Side-chain changes in a minibinder directed at Cmr5

The target was the CRISPR type III-B/RAMP module-associated protein Cmr5 from Pseudohongiella.

Target sequence: MSNSAQIRTAIASVVNSVAGAGLFHDREKYSKTTSKLKEFYVTGAMIAGGFVRRVGRRKESPDAGHTFVVFSTWELHYFRAFQEDEDSEVGFDALLDAMDAAFDADQTLGGTVDTIVTDEQAGLRLLTSQPAMFAGFLVHYAKLRLISEHSESA

Starting binder sequence: SELEEFMRRYKDVKENGTIEEKKKYIREVIDYLQKQPFLKVIYFDPEKVDDEEHLKQVIDDAYILLRLYRKKIEEEEEENN

Backbone model:
């Protein structure tokens, strides 16, 4: 049986398994200090990384409160330095594609959940891809969504 | 247009603007692009940038964003023709 901390760590592990993904955290990391914020998200002198947050949760009981099926909605926020003269948009899209493939290959998030939900929300879903100013730096930004399903005992 | 005015001001603000003029330009461009909505802003407040070289870099980034937005508008106009 897994709790939200184990699930979010598993999500971060899947993203971190992708070559070149950078520093992806299992929770939002923030500091008012620019140098500390860079420590959270800079790899090899460039921003590459992000974090996952839980943004939704609902429970159902098929057996009058003896067990629960829990659906959790996760938002992944991913950033990567914008490099106009190197056509960094193409590399960013390739990383997002690689992340999608990594989640396709791990439907149980390392055994922490019963499944990633694939009906209407088809695995890892790209919600937004746009330029951003992140911590004073121009980056490519993506917001993605993942829904997990697991069982809990009362 | 407002877009063309920001692009016209870029070089002068970067090279000759005071620190406060640089911050104001950055704020105005960011506000404009967020309202389009083209740009996301996360953990960033131009008023808290305390290094002039960093402000110049942000001005360069703002100009890149303005060029990207102009290209997006031009592509949309071509699709509508």
């Amino acid at each position: 049986m897994s709790n939200s901390a184990q699930i979010r760590t598993a999500i971060a592990s899947v993203v971190n398994s992708v070559a070149g993904a950078g520093l992806f955290h299992d929770r939002e990391k923030y500091s008012k200090t620019t140098s500390k914020l860079k420590e959270f998200y800079v790899t090899g002198a460039m921003i590459a990384g992000g974090f996952v947050r839980r943004v939704g949760r609902r429970k159902e009981s098929p057996d009058a409160g003896h067990t629960f099926v829990v659906f959790s909605t996760w938002e992944l926020h991913y950033f990567r330095a914008f490099q106009e003269d190197e056509d960094s948009e193409v590399g960013f899209d390739a990383l997002l594609d690689a992340m999608d493939a990594a989640f396709d290959a791990d439907q149980t998030l390392g055994g922490t959940v019963d499944t990633i939900v694939t009906d209407e929300q088809a695995g890892l879903r790209l919600l937004t891809s746009q330029p951003a100013m992140f911590a004073g730096f121009l980056v490519h930004y993506a917001k993605l969504r993942l829904i997990s399903e697991h069982s809990e005992s009362a | 247009s407002e877009l063309e005015e920001f692009m016209r001001r870029y070089k002068d603000v970067k090279e000759n603007g005071t620190i406060e003029e640089k911050k104001k330009y950055i704020r105005e461009v960011i506000d404009y692009l967020q309202k389009q909505p083209f740009l996301k802003v996360i953990y960033f407040d131009p008023e808290k940038v305390d290094d002039e070289e960093h402000l110049k870099q942000v001005i360069d980034d703002a100009y890149i964003l303005l060029r990207l937005y102009r290209k997006k508008i031009e592509e949309e106009e071509e699709e509508n023709n």

All structures were predicted, and every statement about binding rests on a computed assessment of those models, not on measurement.

The first variant combined H54S and I64H, and predicted affinity decreased. In the binder's third helix, Ile64 had lain against the target's Phe82, Glu84 and Leu138. His64 kept the hydrophobic partners but not Glu84, which also lost its salt bridge to binder Arg67. Ser54 gave up the faint contact of His54 with target Gly136. A polar ring may suit the Phe82 and Leu138 surface less well than isoleucine.

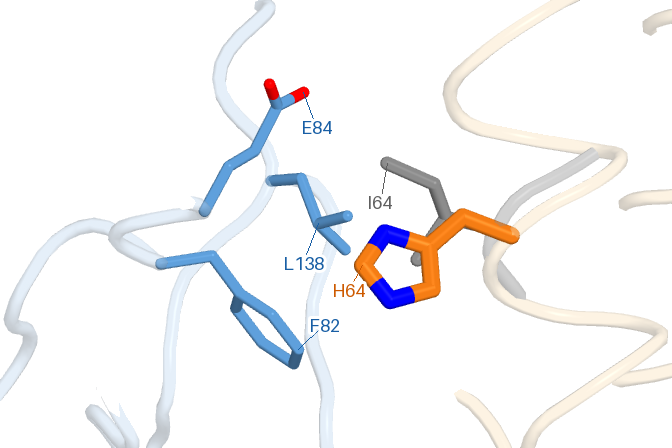
I64H beside target Phe82, Glu84 and Leu138, with the old side chain gray, the new one orange and target residues blue. In every panel, a dashed line is a polar contact in that particular model; a bond that most other predictions lack is treated as absent in the text.

F38L with L39E was predicted to weaken binding. In this binder loop, Phe38 had rested on target Pro131, and Leu39 on Ala132 and Met133. Leu38 only grazed Gln130, while Glu39 moved to the target's Thr128, Gln130 and Tyr141 and formed a salt bridge with Lys143. Binder Lys40 lost its backbone hydrogen bond to Pro131, suggesting that the new charge pair came at the expense of strand pairing.

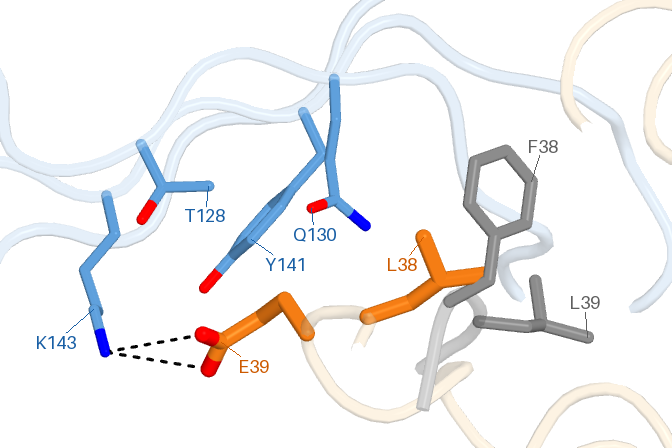
L39E and F38L, with the old binder laid onto the new pose, near target Thr128, Gln130, Tyr141 and Lys143.

With L39W and K40E, the modelled interface deteriorated. Trp39 touched target Pro131 instead of Ala132 and Met133, perhaps being too bulky for the leucine's place. Glu40, on the binder's strand, preserved the backbone bonds to Pro131 and Met133 and hydrogen-bonded to Gln130, but left Ala132.

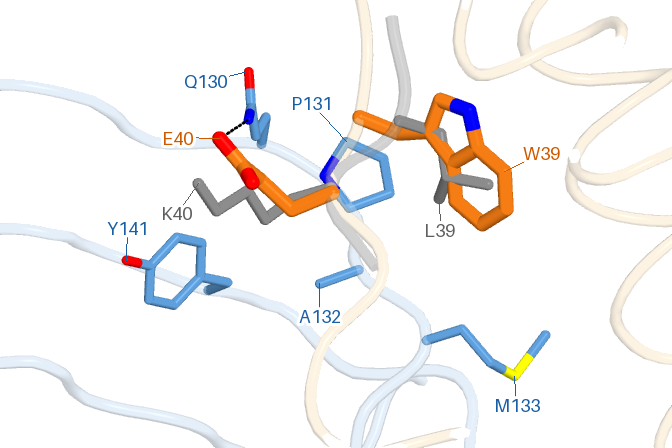
K40E and L39W with target Gln130, Pro131, Ala132, Met133 and Tyr141.

Pairing K40E with H54R increased predicted affinity, and this variant became the running best. Glu40 retained the strand pairing and the contacts with target Ala132 and Tyr141, although Gln130 lost its contacts with binder positions 38 and 40. Where His54 had scarcely reached the target, the longer Arg54 hydrogen-bonded to the Gly136 backbone and lay against Phe137. That reach may explain the gain, but neither change was tested alone.

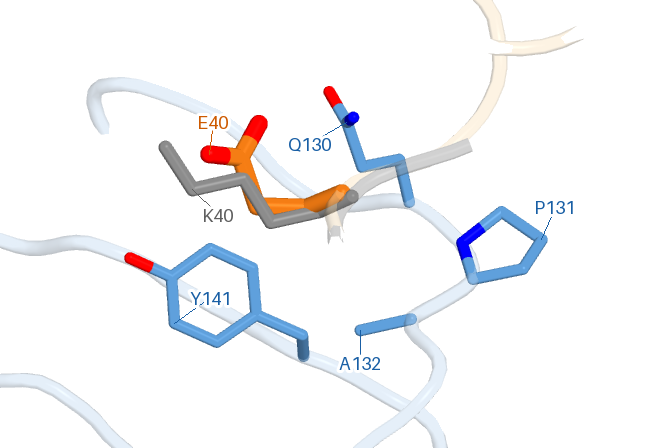
K40E among target Gln130, Pro131, Ala132 and Tyr141.

L39H and E40W, made on this new background, caused a large decrease in predicted affinity. His39 made only glancing contacts where leucine had covered target Pro131, Ala132 and Met133. Trp40 touched Pro131 but lost the backbone bond to it, along with the Ala132 and Tyr141 contacts. The binder's strand appeared to have loosened at this end.

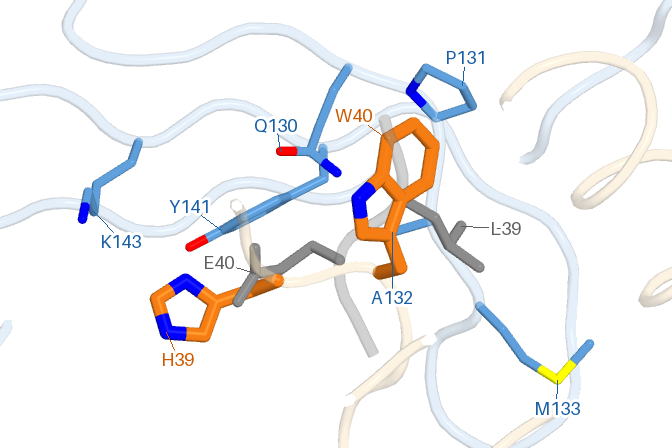
E40W and L39H with target Gln130 to Met133, Tyr141 and Lys143.

F38Y with R67Y left predicted affinity essentially unchanged, and neither change was kept. Tyr38 stayed on target Pro131, as expected of a similar ring, and its backbone bonded to Gln130. Tyr67 lost the salt bridge to target Glu84 and found no stable partner. Either that bridge mattered little or gains elsewhere offset its loss.

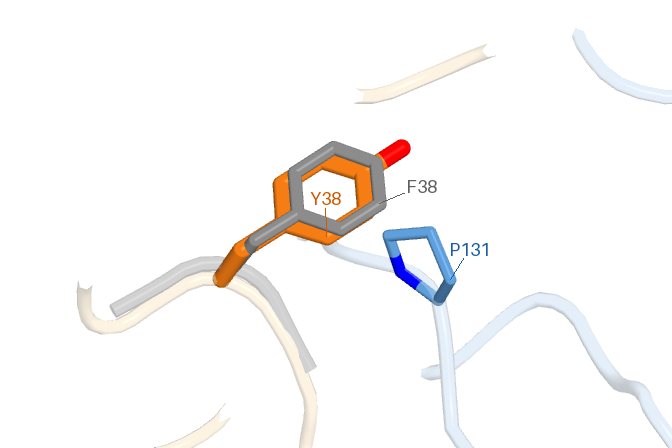
F38Y against target Pro131.

The modelled interface deteriorated sharply with L39I and E40L. Ile39 merely brushed target Gln130 and Pro131, while Leu40 kept Tyr141 but lost Ala132 and the backbone bond to Pro131. Both new residues were hydrophobic, so side-chain shape probably mattered here as well as polarity.

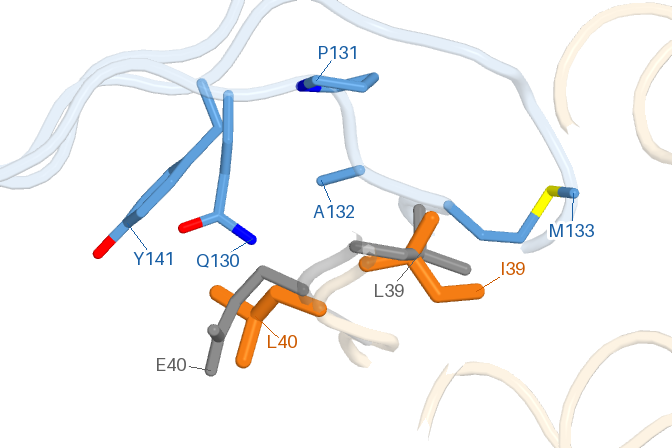
E40L and L39I with target Gln130 to Met133 and Tyr141.

L39R together with F44Y was predicted to weaken binding greatly. Leu39 had covered target Pro131 to Met133, and Phe44, in the loop after the binder's strand, had met Met133, Ala135 and Gly136. Both changes brought polar groups to largely nonpolar surfaces, but the binder could not be placed reliably, so no new contacts could explain the result.

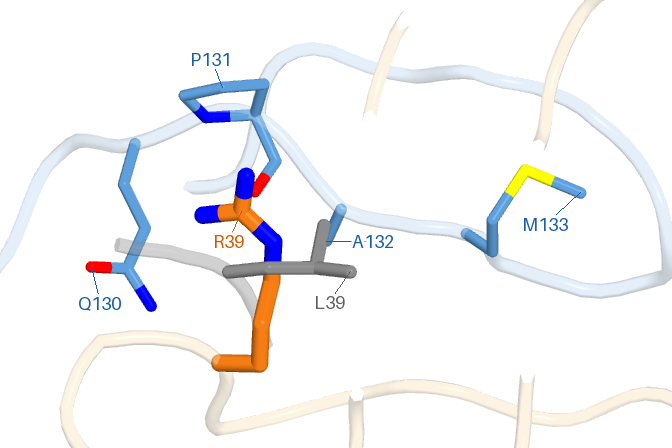
L39R with target Gln130, Pro131, Ala132 and Met133.

Predicted affinity increased with I30F and E40M, and both joined Arg54 in the running best. In the binder's second helix, Ile30 had made no persistent contact, whereas Phe30 reached target Met133, as binder Val41 now did too. Met40 kept the backbone pairing and the Ala132 and Tyr141 contacts and added target Phe79. Arg54 no longer touched Phe137. An aromatic ring against methionine and a flexible nonpolar chain among aromatics plausibly buried more surface, although their contributions could not be separated.

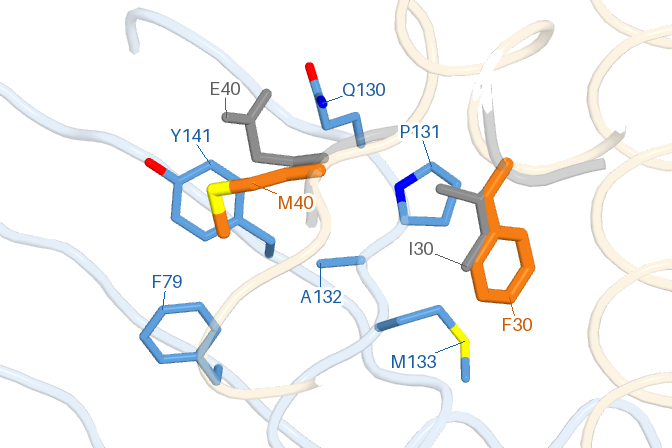
E40M and I30F with target Phe79, Gln130 to Met133 and Tyr141.

Introducing F38E and L68F lowered predicted affinity substantially. Glu38 kept the backbone bond to target Gln130 but left Pro131. Leu68, in the third helix, had contacted target Phe82, whereas Phe68 lay against Pro131 instead. Binder Met40 also lost its backbone bond to Pro131, consistent with a disturbance of the strand pairing.

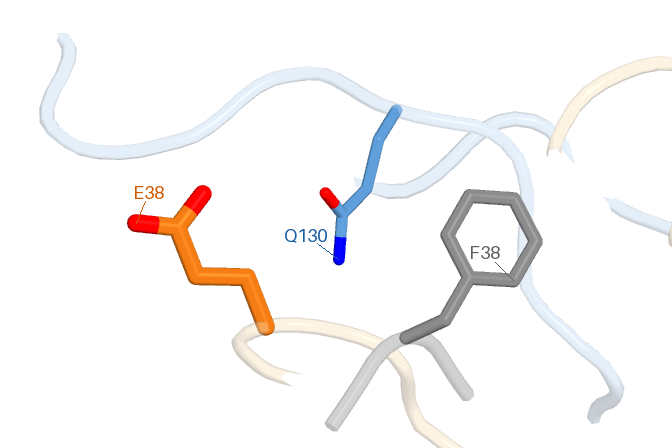
F38E near target Gln130, with the old binder laid onto the new pose.

For L39V with F44W, the prediction was weaker binding. Val39 retained target Pro131 and Ala132, and Trp44 retained Met133, Ala135 and Gly136, so their own contacts did not explain the decline. The cost may have been indirect, since binder Met40 lost Phe79 and Ala132, and binder Tyr43 lost Ala135.

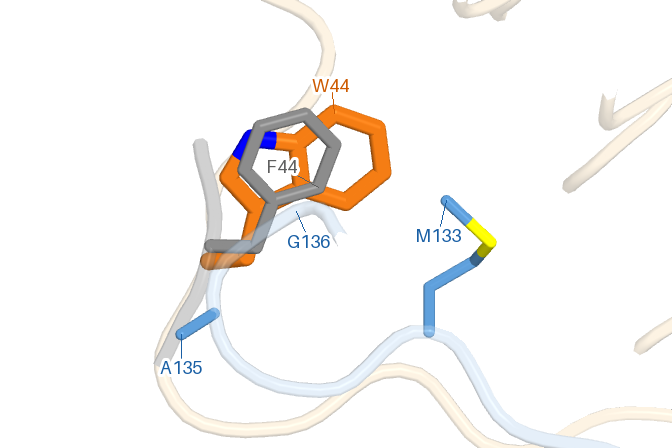
F44W against target Met133, Ala135 and Gly136.

F38H and L39Y made the modelled interface much worse. The original loop residues had together covered target Pro131 and Ala132, but these more polar rings only skimmed the target strand. Binder Met40 lost Phe79, Ala132 and its backbone bond to Pro131. New hydrogen bonds from binder Arg54 and Gln57 to the target backbone at Ala135 and Gly136 evidently did not compensate.

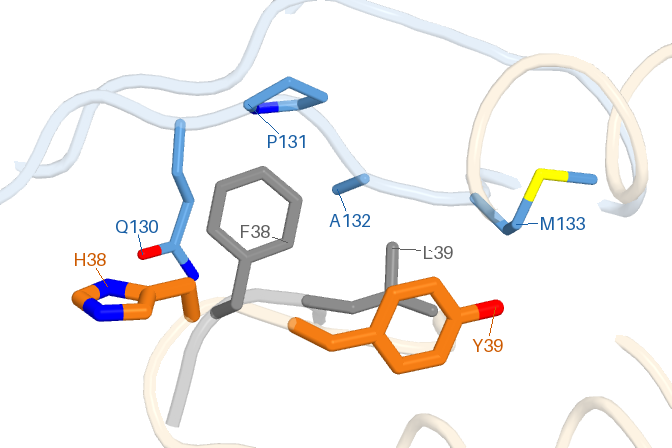
L39Y and F38H with target Gln130, Pro131, Ala132 and Met133.

A steep fall in predicted affinity followed R67G and L68H. Neither new residue held a lasting contact, so the salt bridge to target Glu84 and the leucine's contact with Phe82 both disappeared. Because the bridge had been lost without net cost in the R67Y variant, the likelier causes were the missing leucine or a helix destabilized by glycine.

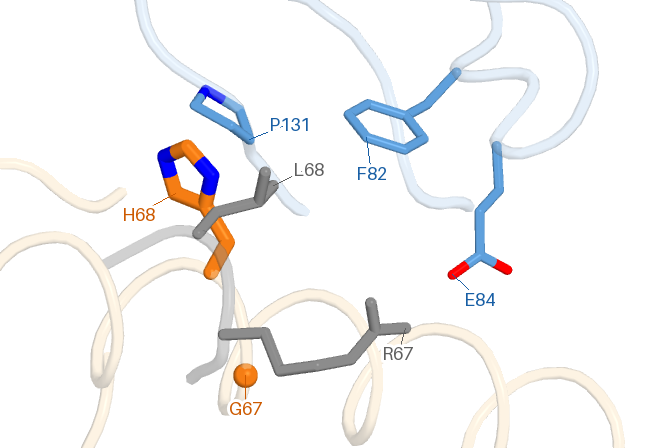
L68H and R67G with target Phe82, Glu84 and Pro131.

The combination of F38I and F44Y was predicted to weaken binding. Ile38 kept the backbone bond to target Gln130 but lacked the phenylalanine's contact with Pro131. Tyr44 stayed on Ala135 and Gly136 but left Met133. Binder Met40 again lost Phe79 and its backbone bond to Pro131, suggesting that the flanking phenylalanines helped seat the strand.

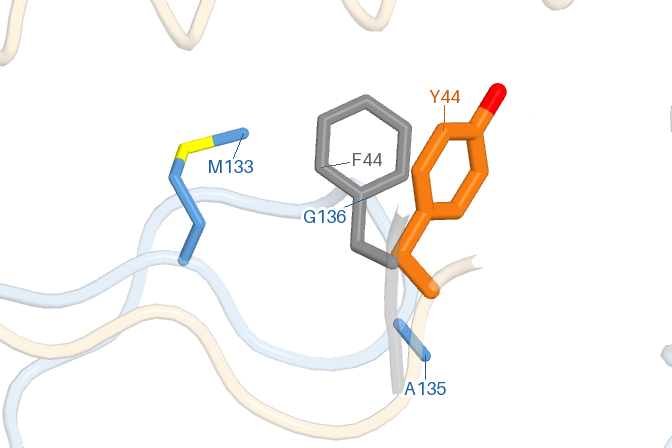
F44Y with target Met133, Ala135 and Gly136.

Predicted affinity also decreased with F30Y and Y43N. The binder's new Tyr30 preserved the contact with target Met133. Binder Tyr43, just beyond the strand, had hydrogen-bonded to Glu28 and nestled among the target's Tyr30, Leu37, Phe134 and Ala135. The much smaller Asn43 lost that bond and hardly reached these residues, making it the more probable cause.

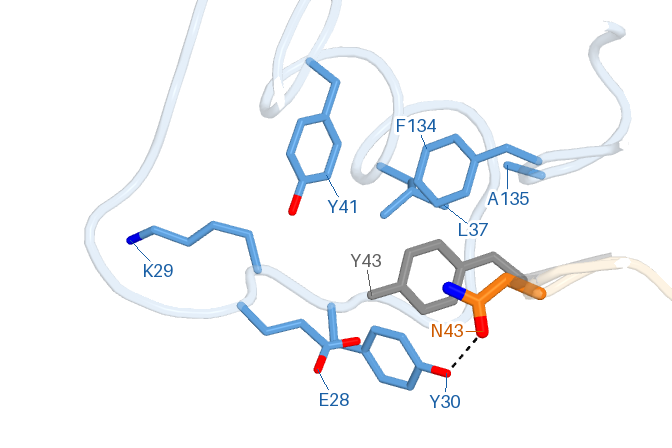
Y43N with target Glu28, Lys29, Tyr30, Leu37, Tyr41, Phe134 and Ala135.

Under L39F and L65F, the modelled interface deteriorated markedly. Phe39 exchanged target Pro131 for Met133, while Phe65, in the third helix, kept Pro131 and Leu138 but exchanged Met133 for Ala132. Binder Met40 lost Phe79 and Ala132, and binder Val41 lost Met133. The larger rings may have crowded a region that leucines already filled.

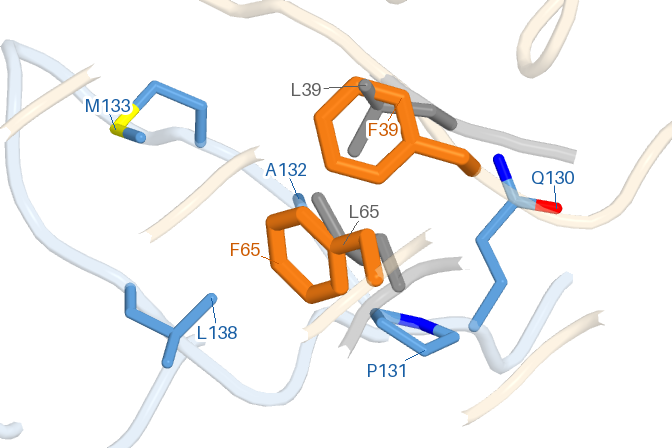
L65F and L39F with target Gln130 to Met133 and Leu138.

The best design overall therefore carried I30F, K40M and H54R relative to the start. Its interface was confidently modelled, and it was predicted to bind far more strongly than the starting design.

Final binder sequence: SELEEFMRRYKDVKENGTIEEKKKYIREVFDYLQKQPFLMVIYFDPEKVDDEERLKQVIDDAYILLRLYRKKIEEEEEENN

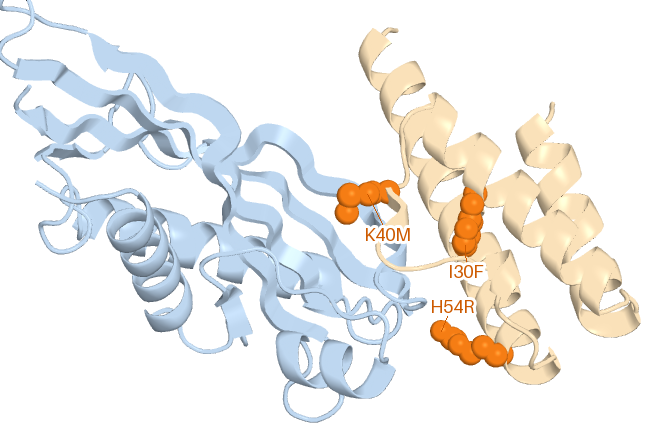
The final complex, with the target pale blue, the binder pale orange and side chains that differ from the start as orange spheres.

The predictions favor a binder strand whose positions 40 and 42 pair with the target backbone at Pro131, Met133 and Ala135, supported by closely fitted hydrophobic side chains. On the binder, they favor flexible methionine at 40 and isoleucine at 42 toward target Phe79, aromatic rings at 38 over Pro131 and at 30 and 44 against Met133, and tyrosine at 43 between Glu28 and Phe134. In the third helix, they favor aliphatic residues at 64, 65 and 68 across the target's Phe82, Leu138 and Met133, and arginine at 54 reaching the Gly136 backbone. The salt bridge from binder Arg67 appeared less important.

Because changes came in pairs, these preferences remain inferences. The models argue most consistently for keeping binder Leu39, since every variant that replaced it fared worse. They also argue against extra bulk at 44 or 65, a small residue at 43, polar residues at 64 or 68, and gaining peripheral polar contacts at the cost of the strand pairing.